A minibinder for a Cellulomonas MarR regulator

The target is a DNA-binding transcriptional regulator of the MarR family from Cellulomonas, possibly just one domain of it.

Target sequence: MADRITVTLHELVALLDAYADDVLRAEHAITFGDYRYLATLAELDRPDITELARCLMLTKAAVSKHLPSLEARGWVERSADPAHGRRVVVGLTPAGVRVVDEAGGRLDADFAATFTGGHPPLDLDALHAGLRTAVVRVQEKLGGPPPR

The site is a mostly helical stretch near the target's N-terminus, with both nonpolar and charged side chains. The binder has 64 residues, with two helices joined by a loop.

Starting binder: MTEEERREAEAAVAANEFAVPIYNRLMSRFTAGTPRARRIIAFGQRKKEHAERMIRKYSRLLAA

The predicted pose of the binder on its target:
């Protein structure tokens, strides 16, 4: 079986996700799946449901069905957009922000240490730059505007 | 079903069919020798089972 870069990338992501799920459950009482909602909300800053679903690669129906459980946990809230009275936006509560900040920082530190802790250590800056370049090139191939 | 809904369902089947072997390989990298290894295997099993359920769900919708 050929060793393909795309298979390697998917396997790496699956391993990272499994580790994150383990840490998140033990230290923050949150699953990786739920954490992905919170982390995405932190990056998008009060998106509407359409934007959130697009970024999560889920349907609007699936997102709408899942949000009540995150609200019940006290991590997210929904509200009307003051500038667009019929538009519903989703944001993090202070508790949701704390989970993202603490867990995200913990995971970032763990992954950085893991990647650099071998002998010889991986060059994280070179790896990140190469991966970022690849993202841009694939976006352009798919007809997206170049990020310049 | 709208054309957009059909495209979404087809994409969901394809994505989940692709995911199953990834989680099988994830689980195969570990033996249940430590509590962490057992939890990683359990994570992989949950993700695989979810993908299989999504394949069945969307395949049924596409057949209707």
């Amino acid at each position: 079986m050929a060793d393909r870069i795309t298979v390697t990338l998917h396997e790496l992501v699956a391993l990272l996700d499994a580790y994150a799920d383990d840490v998140l459950r033990a230290e923050h009482a949150i699953t990786f799946g739920d954490y992905r909602y919170l982390a995405t909300l932190a990056e998008l800053d009060r998106p509407d449901i359409t934007e959130l679903a697009r970024c999560l690669m889920l349907t609007k129906a699936a997102v709408s069905k899942h949000l009540p459980s995150l609200e019940a946990r006290g991590w997210v809230e929904r509200s009307a957009d003051p500038a667009h009275g019929r538009r519903v936006v989703v944001g993090l509560t202070p508790a949701g922000v704390r989970v993202v900040d603490e867990a995200g920082g913990r995971l970032d530190a763990d992954f950085a240490a893991t990647f650099t802790g071998g002998h010889p250590p991986l060059d994280l800056d070179a790896l990140h730059a190469g991966l970022r370049t690849a993202v841009v090139r694939v976006q352009e191939k798919l007809g997206g505007p170049p990020p310049r | 079903m709208t054309e957009e809904e059909r495209r979404e369902a087809e994409a969901a089947v394809a994505a989940n069919e692709f995911a199953v072997p990834i989680y099988n390989r994830l689980m195969s990298r570990f033996t249940a020798g430590t509590p962490r290894a057992r939890r990683i295997i359990a994570f992989g099993q949950r993700k695989k089972e979810h993908a299989e359920r999504m394949i069945r769900k969307y395949s049924r919708l596409l057949a209707a």

Every structure and binding effect described here is predicted by computation, not measured. Each candidate makes substitutions in the best binder so far, called the reference.

1. What's the verdict on I55V, which shortens a side chain in the binder's second helix that has no steady target contact? Neutral: predicted binding is unchanged. Val55 is also out of contact, which probably explains the tolerance, although binder Ile22 newly touches target Glu11. The starting binder remains the reference.

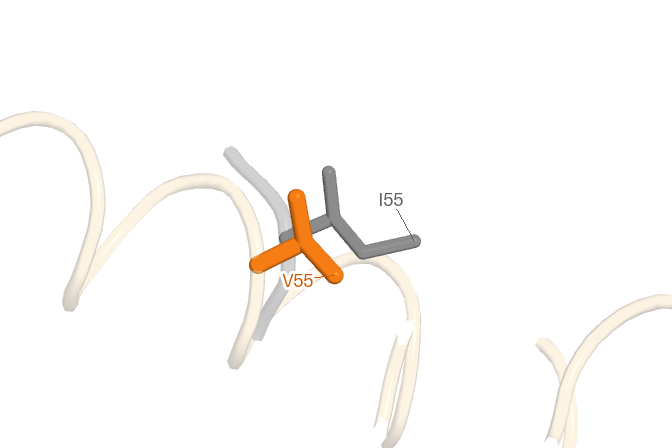
I55V, with the old side chain gray and the new one orange; target residues, blue in these close-ups, are too distant to appear. Dashes in these pictures mark polar contacts in a single prediction; only those that persist from model to model count as bonds in the text.

2. Does the binder bind better with P21E and L26V, both in its first helix, where Pro21 makes no steady contact and Leu26 rests on target Leu15? Yes, better by prediction, and this becomes the reference. Val26 keeps the Leu15 contact and Glu21 makes none, while binder Ile22, Tyr23 and Arg25 gain contacts with target Glu11, Ala14 and Val7, respectively. Removing a proline may steady the helix, but neither substitution is tested alone.

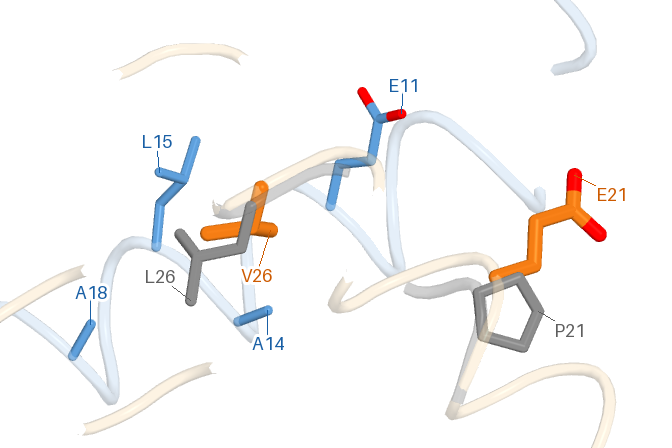
L26V and P21E, with target Glu11, Ala14, Leu15 and Ala18.

3. Binder Tyr23 touches target Ala14, while binder Arg36 lies against Tyr19 and forms a salt bridge with Asp22. Does the Y23W and R36N candidate bind more tightly or more loosely than the reference? Far more loosely, the prediction says. Trp23 still meets Ala14, but the short, neutral Asn36 only grazes Asp22. The lost charge pairing is a likely cause, though the bulkier tryptophan may contribute.

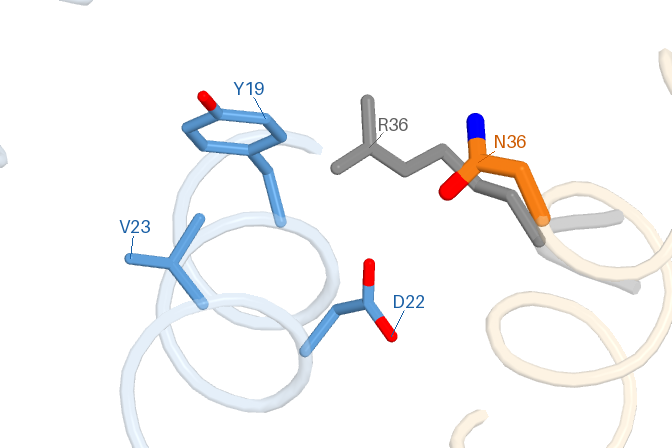
R36N, with target Tyr19, Asp22 and Val23.

4. What's the verdict on F18L, I22L and F43M? Binder Phe18 covers target Val7 and His10, Ile22 meets His10 and Glu11, and Phe43 spans Asp17, Ala18 and Asp21. The prediction is very unfavorable, and no reliable bound arrangement emerges. All the replacements are hydrophobic, which suggests that shape matters too, but their effects cannot be separated.

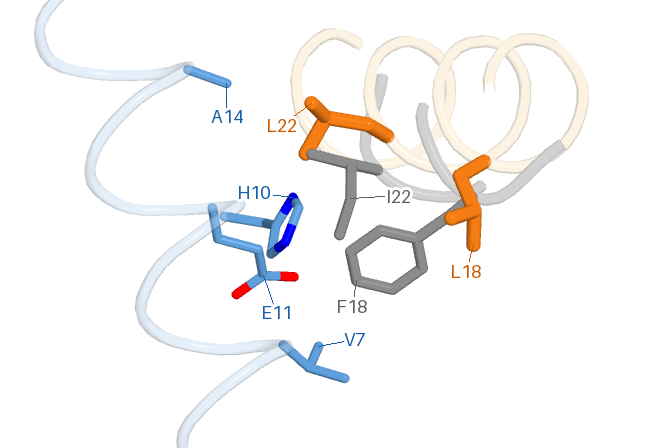
I22L and F18L, with target Val7, His10, Glu11 and Ala14.

5. Does the binder bind better with I22H and R25W? Its Ile22 sits against target His10 and Glu11, and its Arg25 touches Val7 and makes a salt bridge to Glu11. No, predicted binding is far worse, and the binder cannot be placed with confidence. Histidine is more polar than isoleucine and tryptophan lacks arginine's charge, so either could upset the fit around Glu11.

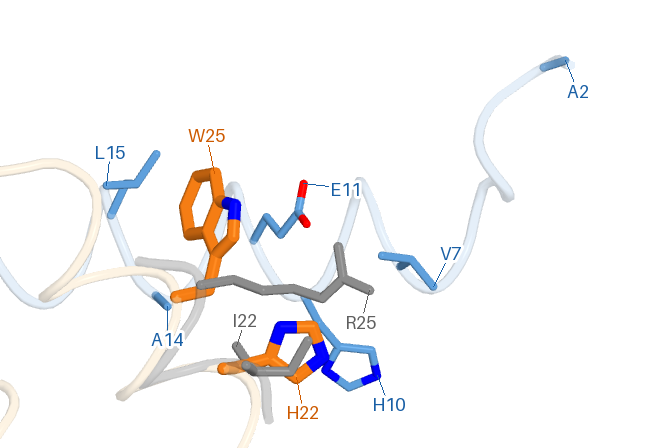
I22H and R25W, with target Ala2, Val7, His10, Glu11, Ala14 and Leu15.

6. Does G44L, at a second-helix glycine with no steady target contact, make binding tighter or looser? Tighter, as modelled, and the candidate becomes the reference. Leu44 reaches target Ala14 and Ala18, whose small side chains plausibly leave room for a large nonpolar partner. Leucine also suits a helix better than glycine does. Elsewhere, binder Ile22 gains contact with Val7 and Val26 with Glu11, while Arg25 loses its packing against Glu11.

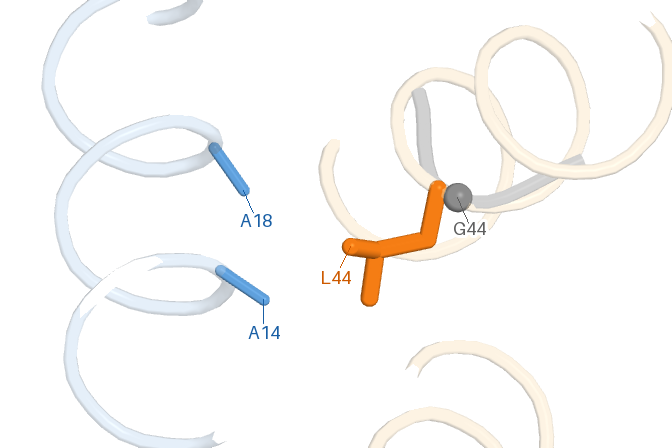
G44L, with target Ala14 and Ala18.

7. What's the verdict on A51H with I55V, at second-helix positions that are both clear of the target? Neutral, with computed binding about the same. Neither His51 nor Val55 engages the target, so the interface probably feels little of the change. The reference stays.

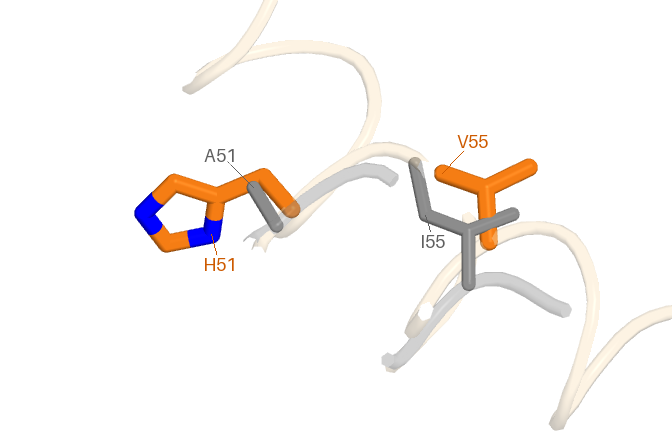
A51H and I55V, with no target residue near enough to draw.

8. Does the binder bind better with F18E and F30N, given that its Phe18 lies on target Val7 and His10, and Phe30, in its loop, on Leu15? No, it is predicted to bind far worse. Neither Glu18 nor Asn30 holds a steady contact. Binder Arg25 gains a salt bridge to Asp3 and settles against Glu11, but that apparently cannot make up for trading aromatic cover for polar groups.

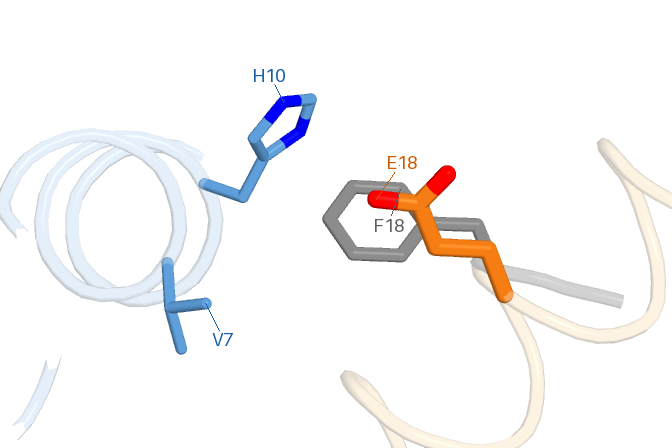
F18E, with target Val7 and His10.

9. E52Q removes a charge from a second-helix position with no steady target contact. Is binding tighter or looser? Neither; the candidate is expected to bind about as well, and the reference stays. Gln52 also remains off the interface. Binder Arg36 loses touch with target Tyr19, which suggests that this contact matters little.

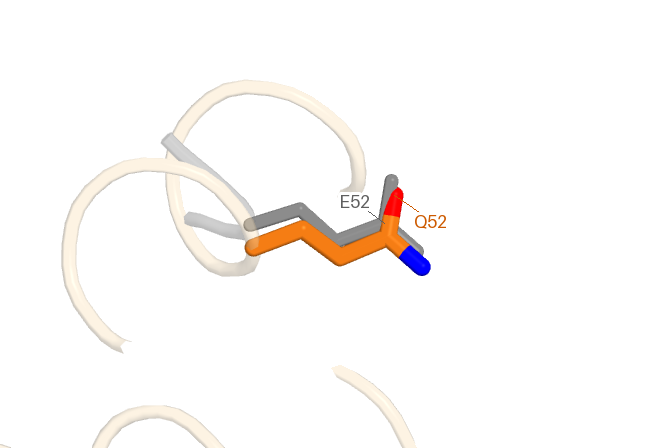
E52Q, with no target residue close enough to show.

10. What's the verdict on F30W and F43R, where binder Phe30 touches target Leu15 and Phe43 lies across Asp17, Ala18 and Asp21? Unfavorable, with weaker predicted binding. Trp30 keeps Leu15. Arg43 pairs with Asp21 but gives up the ring's packing and presses against the target's like-charged Arg25. Binder Arg25 and Arg29 gain salt bridges to Asp3, but Arg36 nears target Arg106, Ile22 leaves Val7 and Glu11, and Tyr23 leaves Ala14. Lost packing and repulsion probably outweigh the new pairings, with each substitution's share unknown.

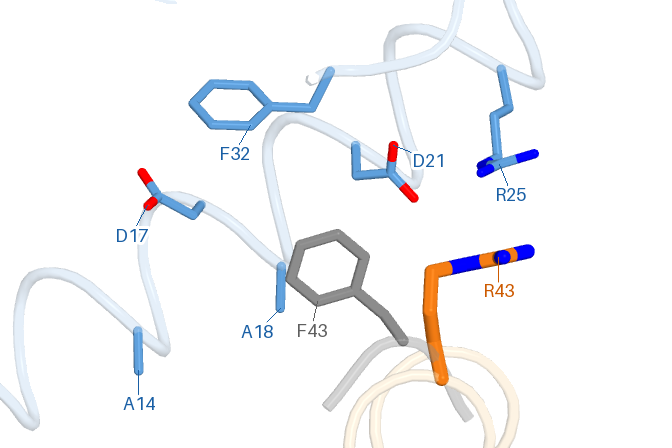
F43R, with target Ala14, Asp17, Ala18, Asp21, Arg25 and Phe32.

11. Does the binder bind better with A51H alone, replacing an alanine that makes no steady target contact? No, about the same in the prediction, so it is not kept. His51 again stays clear of the target, consistent with candidate 7.

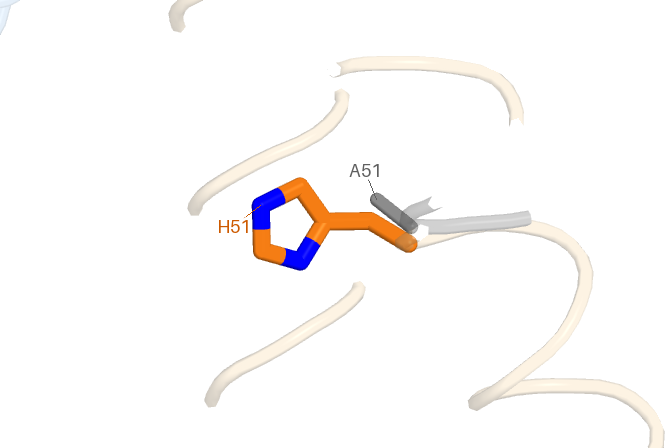
A51H, with no target residue within drawing range.

12. Binder Val26 touches target Glu11 and Leu15, while Arg29 forms a salt bridge with Glu11 and Arg39 with Asp22. Do V26K, R29I and R39M together tighten or loosen binding? They are predicted to loosen it greatly, and the binder sits differently. Lys26 now pairs with Asp17, Ile29 meets His10, and Met39 has no steady partner. Removing these arginines while charging a nonpolar contact position plausibly undoes the original alignment.

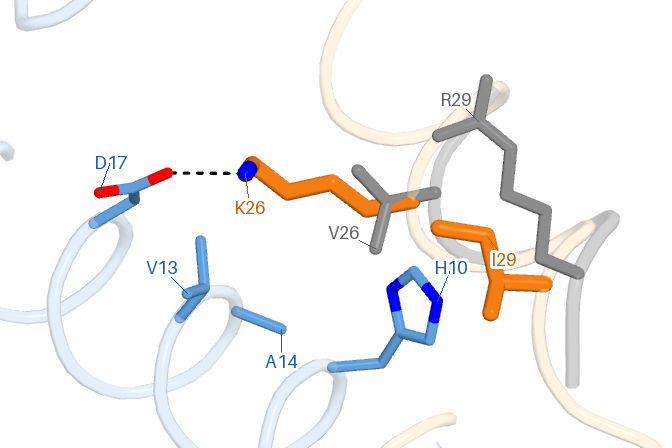
V26K and R29I, with the earlier binder overlaid on the candidate's pose, beside target His10, Val13, Ala14 and Asp17.

13. What's the verdict on E10R, A15G and A19M, all at first-helix positions without steady target contacts? Favorable: predicted binding improves, and this becomes the reference. Met19 reaches target His10, while Arg10 and Gly15 stay out of contact. Binder Phe18, Glu21 and Ile22 also gain contact with target Met1. The broader packing may explain the gain, though no substitution can be credited alone.

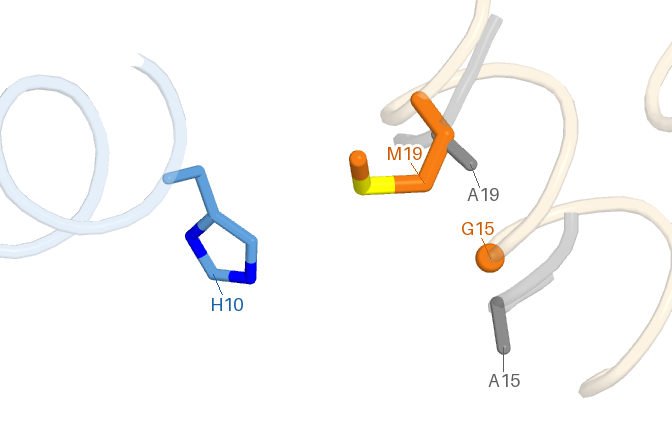
A19M and A15G, with target His10.

14. Does the binder bind better with V26L, T31S and A51S? Its Val26 meets target Glu11 and Leu15, while Thr31 in the loop and Ala51 have no steady partners. No, modelled binding is about the same, and the reference stays. Leu26 keeps the valine's contacts, and the serines make none. Binder Tyr23 loses Ala14, and Leu44 loses Ala14 and Ala18; the contacts do not explain why this costs so little.

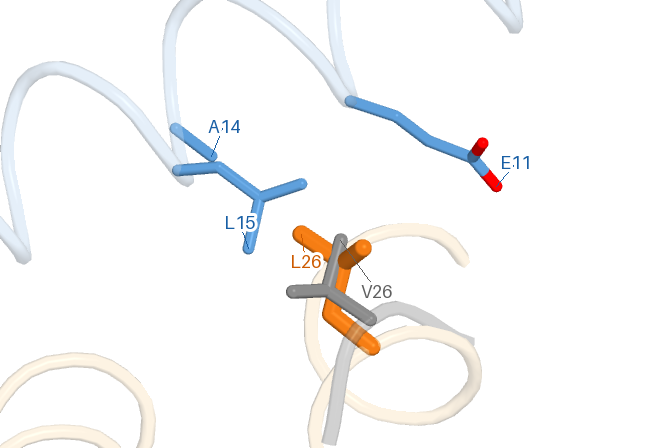
V26L, with target Glu11, Ala14 and Leu15.

15. Binder Ile22 touches target Met1, Val7, His10 and Glu11, Arg39 pairs with Asp22, and Ile40 rests on Ala18. Is binding tighter or looser with I22T, R39Q and I40T? Far looser, by prediction. Thr22 keeps only His10 and Glu11, Gln39 just brushes Asp22, and Thr40 scarcely reaches Ala18. Binder Phe18 and Glu21 also lose Met1. The smaller polar side chains probably sacrifice both packing and charge attraction.

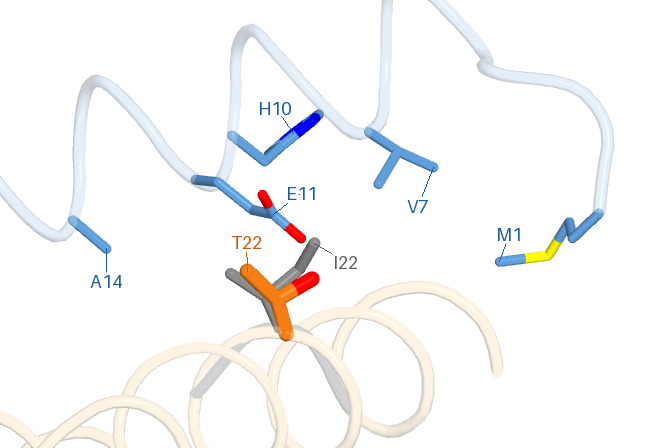
I22T, with target Met1, Val7, His10, Glu11 and Ala14.

16. What's the verdict on R25Y and L44V? Binder Arg25 hydrogen-bonds to the backbone of target Met1, lies along Val7 and Glu11, and forms a salt bridge with Glu11, while Leu44 covers Ala14 and Ala18. The prediction is strongly unfavorable. Tyr25 retains only packing against Glu11, Val44 hardly reaches Ala18, and binder Ile22 loses Glu11. Lost charge and shorter reach may both contribute.

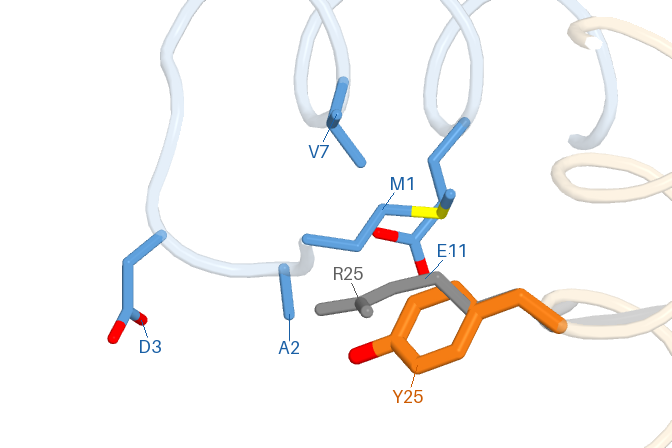
R25Y, with target Met1, Ala2, Asp3, Val7 and Glu11.

17. Does the binder bind better with I40W, replacing the second-helix isoleucine that sits on target Ala18? No, predicted binding is worse, although Trp40 touches Tyr19 and Asp22 as well as Ala18. The wider contact does not explain the decline; the large ring may crowd the spot or disturb the charge pairing at Asp22.

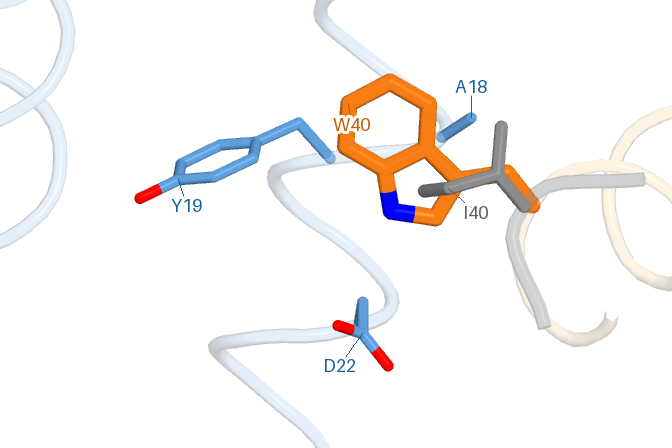
I40W, with target Ala18, Tyr19 and Asp22.

The best design overall is candidate 13, which carries E10R, A15G, A19M, P21E, L26V and G44L. It is predicted to bind far better than the starting binder, with a confidently modelled interface.

Final binder: MTEEERREARAAVAGNEFMVEIYNRVMSRFTAGTPRARRIIAFLQRKKEHAERMIRKYSRLLAA

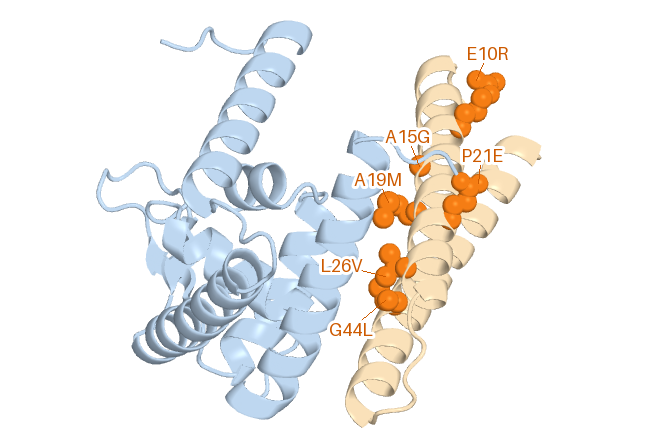
The whole final complex, with the target pale blue, the binder pale orange and side chains that differ from the start as orange spheres.

For this target, the predictions favor a nonpolar strip bordered by arginines. On the binder's first helix, they favor Phe18 and Ile22 over target Met1, Val7 and His10, with Met19 also at His10 and Tyr23 at Ala14. Valine or leucine at position 26 and an aromatic ring at 30 cover Leu15. On the second helix, they favor a moderately sized Ile40 at Ala18, Phe43 across Asp17, Ala18 and Asp21, and Leu44 reaching Ala14 and Ala18, the only substitution that improves predicted binding when tested alone.

The target's acids are matched by binder Arg25 and Arg29 at Glu11, Arg36 and Arg39 at Asp22, and Arg46 at Asp21, though Arg46 also lies near the target's own Arg25. Binder positions 51, 52 and 55 tolerate the substitutions tried. The predictions argue against tryptophan at 40 and, on the evidence of combined substitutions, against removing the interface arginines, shortening Leu44, or putting polar or charged side chains in the nonpolar strip.